# A nanobody against a Bacillota 2'-5' RNA ligase superfamily protein

A surface that mixes greasy side chains with polar and charged groups poses a chemical problem: a binder must cover the nonpolar parts without leaving the polar ones stripped of water and unpaired. The target here, a 2'-5' RNA ligase superfamily protein from Bacillota, presents such a surface across its strands and loops.

The target sequence, possibly one domain of the protein: MRKDICAIWILDESTNQKLNEVRGALDVFGIEHGPIYGHITFANLIDIDVDEVLPYTRKFAQGKKSFDINCSALSLLSANCIACIPSVSRKLLRYYEEYHKEFDSYCNMWTRADLELWLPHISLYGSETEDMGAIIREMTDRFHQFKGKVVRLELSIVNENDFEIIYSYDLE

The starting nanobody (VHH): QLQLVESGGGLVQAGGSLRLSCTASGSYLLAGWFRQGPGKEREFVAVIRASDDSTYYVDSVKGRFTISRDNAKNTLYLQMNSLKSEDTAVYYCAADRDVDDPRRYWGKGTRVTVSS

The predicted pose of the binder on its target:
């Protein structure tokens, strides 16, 4: 069966807690928010056979250890997305390149390796209607660089209205 | 939803030129062209970044194909020169709307046939 699929690194609870403190700025604007689902996307695979990508991802994940990231900056990635930007460590880059040895031709344009456009990021808030400039200004008062941790890999089917996790691997 | 509509495909002799167009119904981060030849997988051809019009090409088309945009019409173009039989494919316009949207948006495709 052919599906749109995302591959993501999942952050630990301590990292999510620090990111949620930054997202507390949303309270100033009366915006309700749940806890962050802290993640870094490293591939968006479009119209791909699940039966091919799932075993590949399982093999890719086996034996990998949890790893640190440095949550280094905040940015507006677009008019509609505020994100935390991790520093690009050698491990983050090497794992990205390793995963993209297969199926890179299926990736959307910003995640595919052959275009060199991938910008790892952790989405904090998205809106088409809110004053994103005011929100990020308030968030920067709460943000200081900190060390976070990646602890899990997930592979999910992207449906019209939701995501369906089809593989989860706790890093060692 | 972002909609993409291609036009400009057709039959052309080797060595000839053709210009494809794609009109988008909204904004995007990246847009470009992919193609699928007979019995082949869909492959990247060219992409342009909306913010600064920087461009990227697959090696096999460098120097022959040019991607460009008309921002006022929200339309991107692929100028294809020095066409070869291996350029025969269905050409698809594609866009990534934003980094927080994991989907890619596709047009329905326009057929290009390069004859000898």
């Amino acid at each position: 069966m052919r599906k749109d699929i995302c591959a993501i690194w999942i952050l630990d609870e301590s990292t999510n807690q620090k990111l949620n403190e930054v997202r507390g700025a949303l309270d100033v604007f009366g915006i309700e928010h749940g806890p962050i689902y802290g993640h870094i996307t490293f591939a968006n695979l479009i119209d791909i056979d699940v039966d091919e990508v799932l075993p590949y991802t399982r093999k890719f994940a086996q034996g990998k250890k949890s790893f640190d990231i440095n949550c280094s900056a905040l940015s507006l990635l677009s008019a509609n997305c505020i994100a935390c930007i991790p520093s690009v460590s050698r491990k983050l880059l090497r794992y990205y390149e390793e995963y993209h040895k297969e199926f890179d031709s299926y990736c959307n344009m910003w995640t595919r390796a052959d275009l060199e456009l991938w910008l790892p990021h952790i989405s904090l808030y998205g809106s088409e209607t809110e004053d994103m400039g005011a929100i990020i200004r308030e968030m920067t008062d709460r943000f200081h660089q900190f060390k976070g941790k990646v602890v899990r890999l997930e592979l999910s089917i992207v449906n019209e209205n939701d995501f369906e996790i089809i593989y989860s691997y706790d890093l060692e | 939803q972002l909609q993409l509509v291609e036009s400009g495909g057709g039959l052309v002799q080797a060595g000839g030129s053709l210009r494809l167009s794609c009109t988008a119904s909204g904004s995007y981060l990246l847009a470009g062209w992919f193609r699928q030849g007979p019995g082949k997988e869909r492959e990247f051809v060219a992409v342009i970044r909306a913010s600064d019009d920087s461009t990227y090409y697959v090696d096999s088309v460098k120097g022959r194909f040019t991607i460009s945009r008309d921002n006022a019409k929200n339309t991107l173009y692929l100028q294809m020169n020095s066409l070869k039989s291996e350029d025969t494919a269905v050409y698809y316009c594609a866009a990534d709307r934003d980094v927080d949207d994991p989907r890619r948006y596709w047009g329905k495709g326009t057929r290009v046939t390069v004859s000898s």

All structures and outcomes here come from comparing computed models of the complex, and none is measured. Residues are numbered sequentially along each chain, without an antibody numbering scheme. Each variant is compared with the parent sequence, meaning the best design up to that point.

## The CDR3 loop

The first variant carries Val99Tyr and Arg103Tyr, both in CDR3, the binder's third and highly charged binding loop. The starting nanobody cannot be placed reliably on the target, so neither original residue has assignable contacts. The variant ranks lower. Its placement is also uncertain, which leaves no structural explanation for the result.

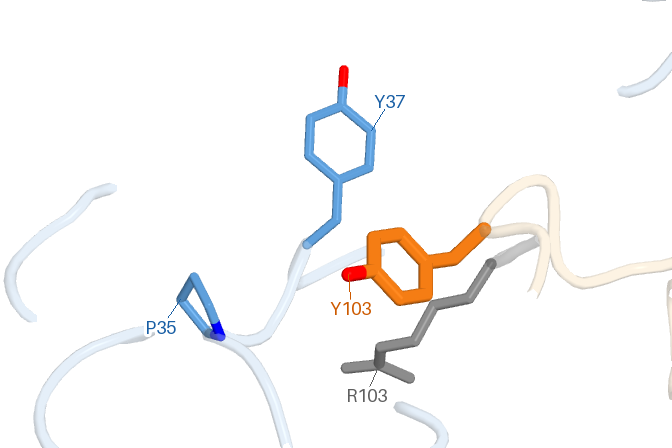
Binder mutation Arg103Tyr is shown near target Pro35 and Tyr37, with the old binder laid onto the new pose, the old side chain gray, the new one orange and target residues blue. The close-ups each come from a single predicted structure, whose polar contacts are dashed; the text goes by what most predictions agree on, which may be fewer bonds.

Asp96Val with Val99Ile removes an acid near the start of the loop and enlarges a hydrophobic side chain in its middle. The calculation disfavors the pair, and the greasier loop finds no dependable position.

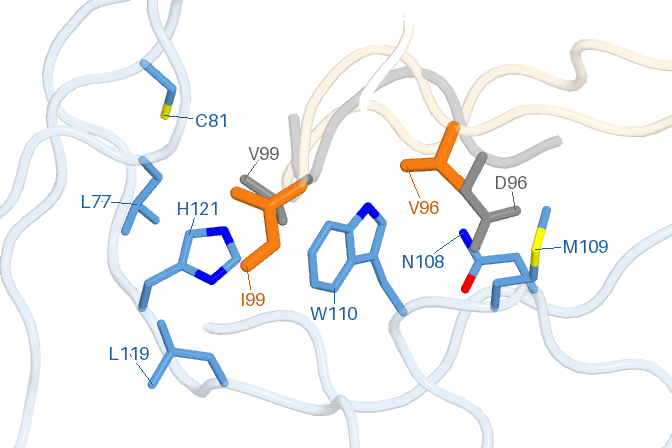
Binder mutations Val99Ile and Asp96Val appear with target residues including Leu77, Cys81, Met109 and Trp110.

Gly32Thr adds a branched side chain at the end of the binder's CDR1, while Asp98Ala trims an acid from CDR3. Together they are expected to hurt. Again the model is too uncertain to say why.

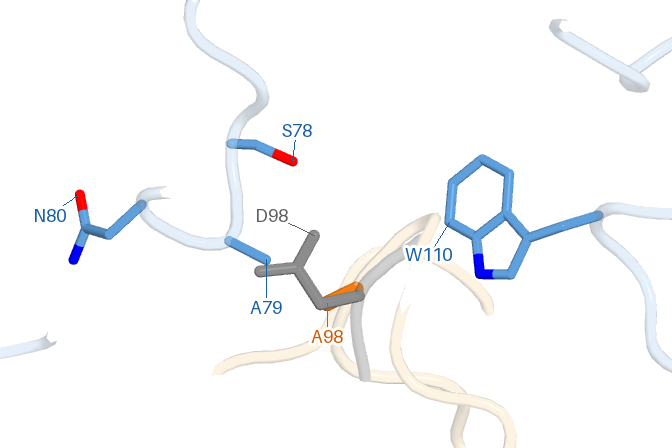
Binder mutation Asp98Ala is drawn beside target Ser78, Ala79, Asn80 and Trp110.

Asp96Asn, on its own, exchanges a carboxylate for a neutral amide of nearly the same shape. This variant ranks below the starting sequence, and no trustworthy contacts emerge.

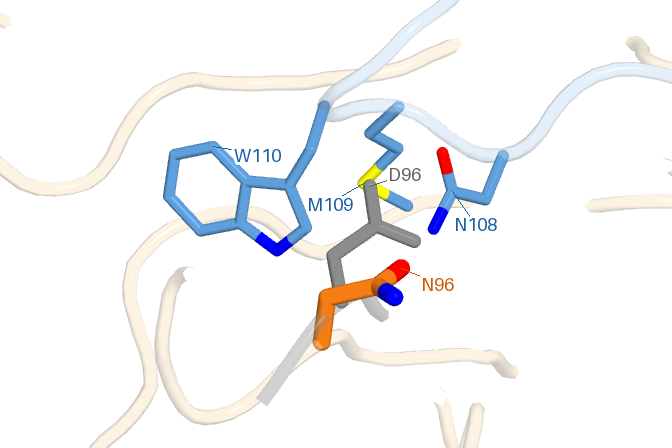
Binder mutation Asp96Asn is shown with target Asn108, Met109 and Trp110.

Asp96Ile and Asp100Val replace two CDR3 acids with branched hydrocarbons. The variant is predicted to bind worse and still has no settled orientation. Trading the loop's acids for neutral residues has so far not been enough.

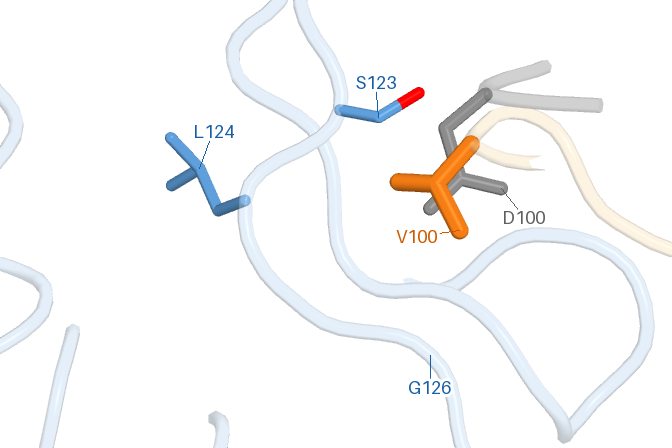
Binder mutation Asp100Val appears near target Ser123, Leu124 and Gly126, with the old binder laid onto the new pose.

## The CDR3 base and the target loop around Met109

Asp98Gly removes a side chain within CDR3, and Arg104Gln puts a neutral amide in place of a long cation near the loop's end. Neither old residue has a reliable partner. The variant ranks far higher and becomes the parent sequence.

The complex now has a defined arrangement. Binder Gln104 lies against target Ile46, Asn108 and Met109 and hydrogen bonds to the Met109 backbone, whereas binder Gly98 only grazes target Trp110. Glutamine plausibly suits this spot because it can pair with backbone without bringing a charge against nonpolar side chains. Glycine may also let the loop bend, and this variant cannot separate the two effects.

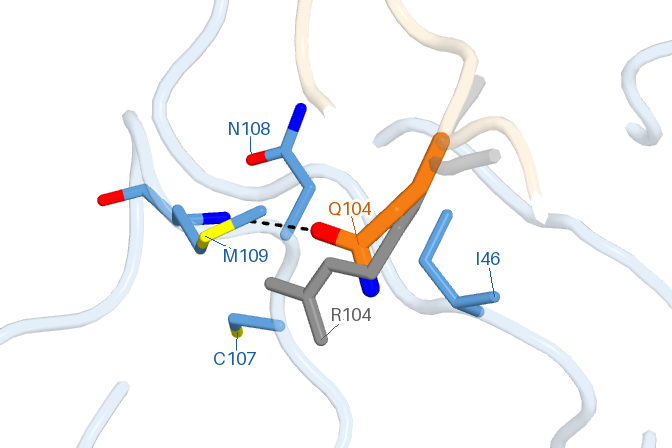
Binder mutation Arg104Gln is drawn among target Ile46, Cys107, Asn108 and Met109.

Ala94Phe places an aromatic ring at the base of CDR3, where the binder's alanine makes marginal contact with target Met109. The calculation strongly disfavors it, and the binder loses its defined placement. The ring probably takes space that the target methionine needs: a light contact does not always mean there is room to grow.

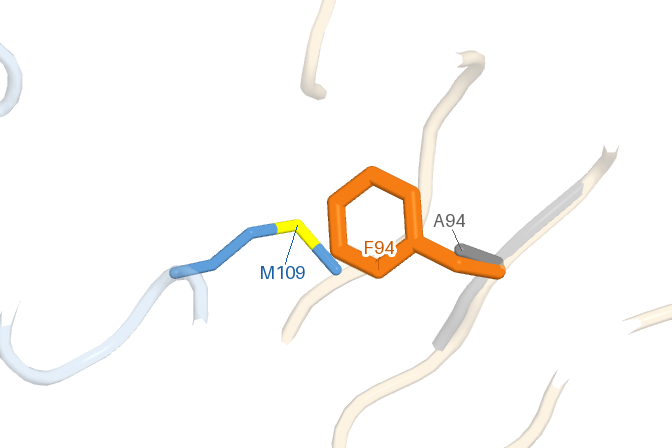
Binder mutation Ala94Phe is shown beside target Met109, with the variant laid onto the earlier design's pose.

Gly98Asn comes with Pro102Arg. In the parent sequence, the glycine brushes target Trp110 and the proline rests on target Val158 and Phe163. This variant ranks lower.

Binder Asn98 makes only faint contact with target Ser78, Asn80 and Trp110, while Arg102 keeps the proline's partners and adds target Cys6. Binder Asp96 gains contact with target Asn108, but binder Leu29 leaves target Trp110, and binder Gln104 loses its packing and hydrogen bond with target Met109. Removing the rigid proline may shift the loop, although either mutation could be responsible.

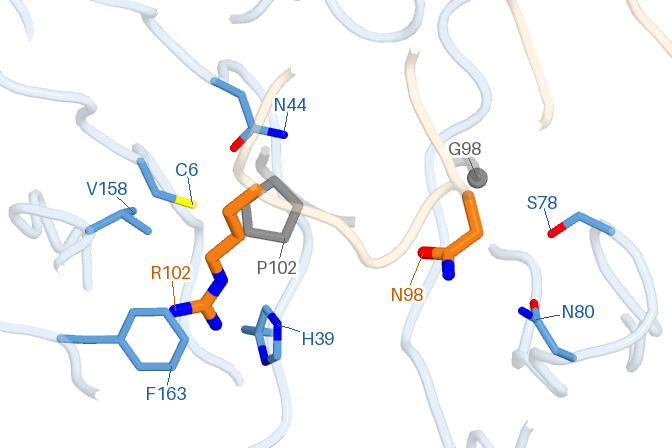
Binder mutations Pro102Arg and Gly98Asn appear with target residues including Cys6, Ser78, Asn80, Val158 and Phe163.

Asp96Asn is now made in the parent sequence containing Gly98 and Gln104. Here the aspartate sits against target Met109 and Trp110 and hydrogen bonds to their backbone. The mutation is favored by the calculation and is carried forward.

Binder Asn96 keeps the packing but not those hydrogen bonds, and the backbone of binder Arg97 gains a hydrogen bond to target Trp110. Once the loop is seated, an amide may be cheaper to bury than an acid of the same size. The same mutation ranks lower in the starting sequence, so its value depends on the rest of the loop.

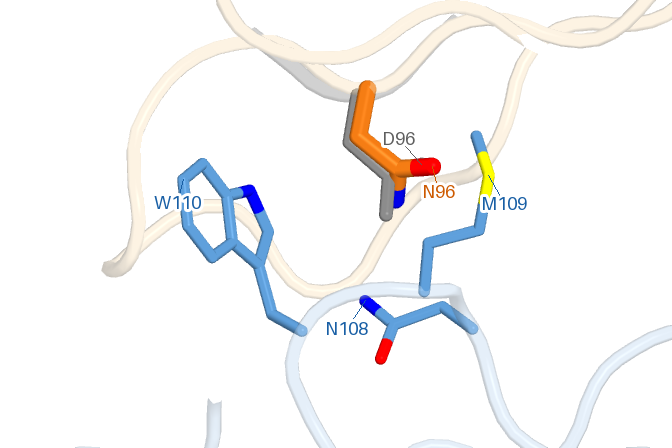
Binder mutation Asp96Asn is drawn against target Asn108, Met109 and Trp110.

## Around target Trp110, Ser78 and Glu128

Leu29Phe enlarges a CDR1 residue that contacts target Ser78 and Trp110. It comes with Gly98Asp, which restores the original acid where the glycine backbone hydrogen bonds to target Trp110. The pair is predicted to bind better, and both mutations enter the parent sequence.

Binder Phe29 lies against target Trp110, and binder Asp98 hydrogen bonds to target Ser78. Binder Asn96 shifts its packing from target Trp110 to Asn108 and gains hydrogen bonds to the backbone of target Met109 and Trp110, while the backbone bond from binder Arg97 disappears. Aromatic packing, the bond to serine and the reseated asparagine could all contribute. Glycine at binder position 98 is evidently dispensable in this setting, which suggests, without proving, that Gln104 drives the earlier large gain.

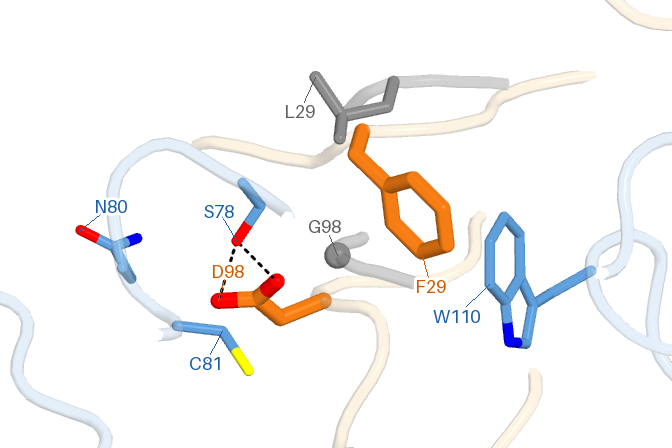
Binder mutations Gly98Asp and Leu29Phe are shown with target Ser78, Asn80, Cys81 and Trp110.

Arg97Lys changes the binder cation that forms a salt bridge with target Glu128. The ranking is essentially unchanged, and the parent sequence keeps arginine. Lysine scarcely reaches the glutamate, so this bridge seems to add little, as is common for ion pairs that compete with water.

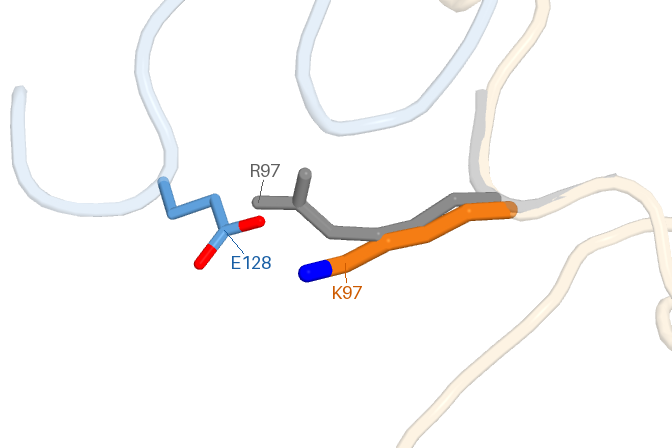
Binder mutation Arg97Lys appears opposite target Glu128.

## The binder surface facing target Met109 and Ser123

Gly32Val and Ala94Tyr enlarge two small binder residues, each in light contact with target Met109. The variant ranks far lower and can no longer be placed with confidence. This echoes Ala94Phe and fits crowding around the methionine. The tyrosine alone might account for it, so the effect of valine at position 32 remains unresolved.

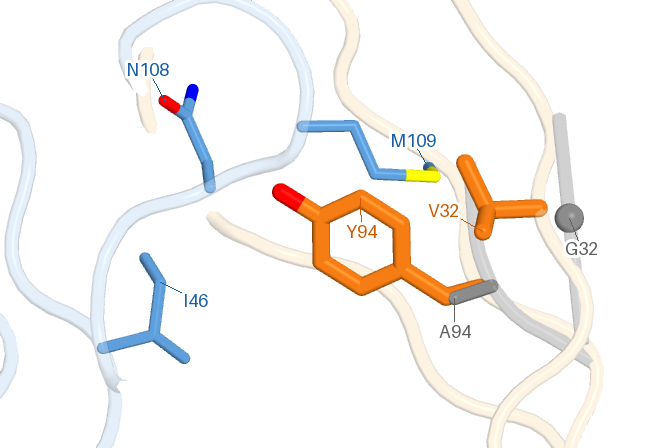
Binder mutations Ala94Tyr and Gly32Val are drawn near target Ile46, Asn108 and Met109, with the variant laid onto the earlier design's pose.

Asp100Tyr replaces a binder acid that hydrogen bonds to target Ser123. The mutation is expected to hurt. Tyrosine gives up that bond and settles against target Asn80 and Cys81, while binder Asp98 gains a hydrogen bond to target Asn80. The new contacts apparently do not make up for a short polar side chain paired with the serine.

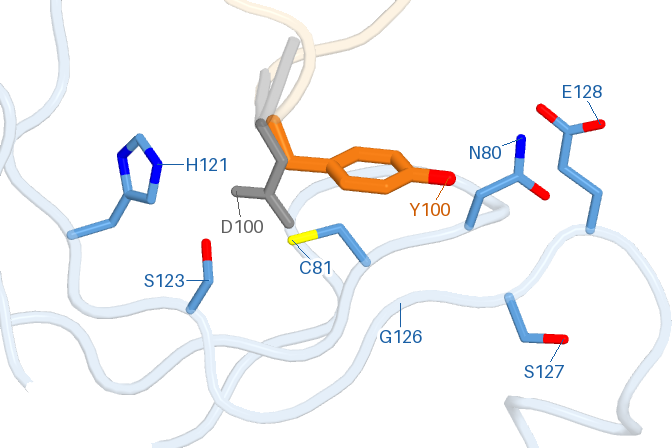
Binder mutation Asp100Tyr is shown with target residues including Asn80, Cys81, His121 and Ser123.

Asn96Ser shortens the binder residue that fits against target Asn108 and Met109 and hydrogen bonds to the backbone of Met109 and Trp110. Predicted binding is far worse. Serine retains only a glancing contact with target Met109, and farther along the loop binder Val99 loses target Cys81 and binder Pro102 loses target Asn44. Being neutral and polar is thus not sufficient: asparagine probably has the reach to grip the target backbone and steady the rest of CDR3.

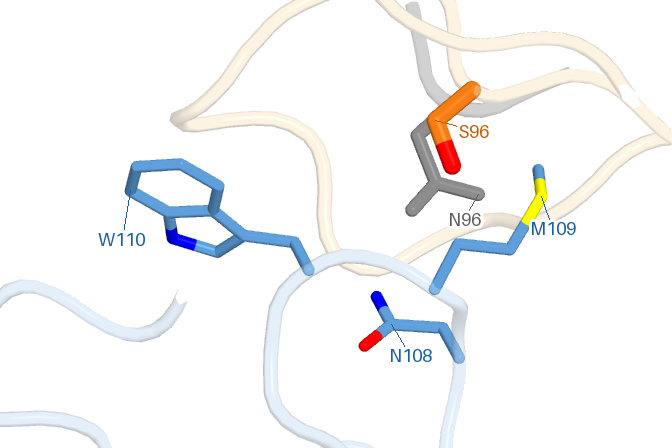
Binder mutation Asn96Ser appears beside target Asn108, Met109 and Trp110.

## The flanks at target Leu117 and Val158

Tyr56Phe removes the hydroxyl from a binder ring near CDR2 that rests on target Leu117. Alongside it, Arg103Asp reverses the charge of a residue that contacts target Val158 and hydrogen bonds to the backbone of target Asn159 and Glu160. The calculation heavily disfavors the combination, and no reliable arrangement remains.

Aspartate lacks arginine's reach and hydrogen bond donors, and it may be repelled by target Glu160. That is the likelier explanation on chemical grounds, but a role for the lost hydroxyl cannot be excluded.

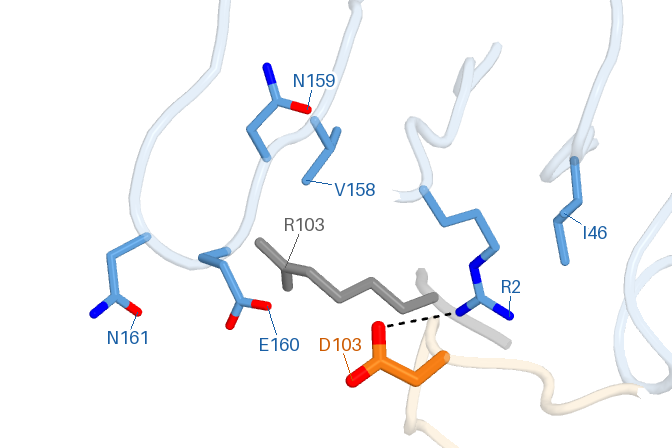
Binder mutation Arg103Asp is drawn with target residues including Val158, Asn159, Glu160 and Asn161.

## The interface as a whole

The best design is the one produced by Leu29Phe with Gly98Asp. It ranks far above the starting nanobody and has a confidently modelled interface. Because position 98 returns to aspartate, its net mutations are Leu29Phe, Asp96Asn and Arg104Gln.

Its sequence: QLQLVESGGGLVQAGGSLRLSCTASGSYFLAGWFRQGPGKEREFVAVIRASDDSTYYVDSVKGRFTISRDNAKNTLYLQMNSLKSEDTAVYYCAANRDVDDPRQYWGKGTRVTVSS

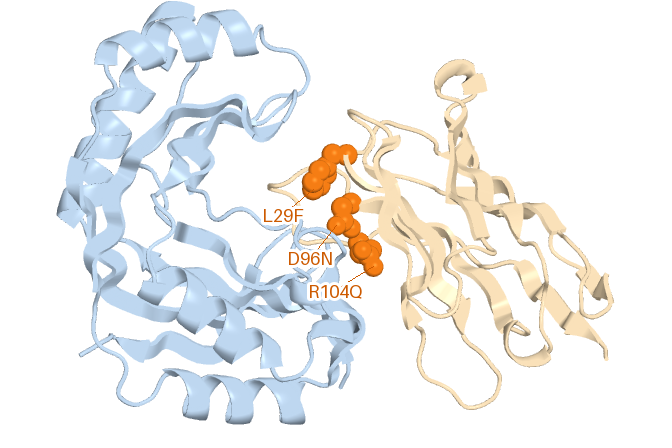
The whole final complex is shown with the target pale blue, the binder pale orange and the side chains that differ from the start as orange spheres.

The predictions favor a binder that surrounds target Met109 and Trp110 with nonpolar side chains and meets their backbone with neutral amides. Binder Asn96 and Gln104 supply the amides. Binder Leu30, Phe34 and Val47 cover the methionine, and Phe29, Leu30 and Val99 cover the tryptophan, although positions 30, 34 and 47 are never varied.

Around this center, the favored binder keeps short polar side chains, Asp98 and Asp100, for target Ser78 and Ser123. It also keeps Pro102 against target Val158 and Phe163, and the long hydrogen bond donor Arg103 at the backbone of target Asn159 and Glu160. Binder position 97 accepts either arginine or lysine.

Single mutations in the binder argue against an aromatic ring at position 94 or 100 and against shortening Asn96. With less certainty, since they are tested only in pairs, the predictions also discourage enlarging Gly32, replacing Pro102 and putting an acid at position 103.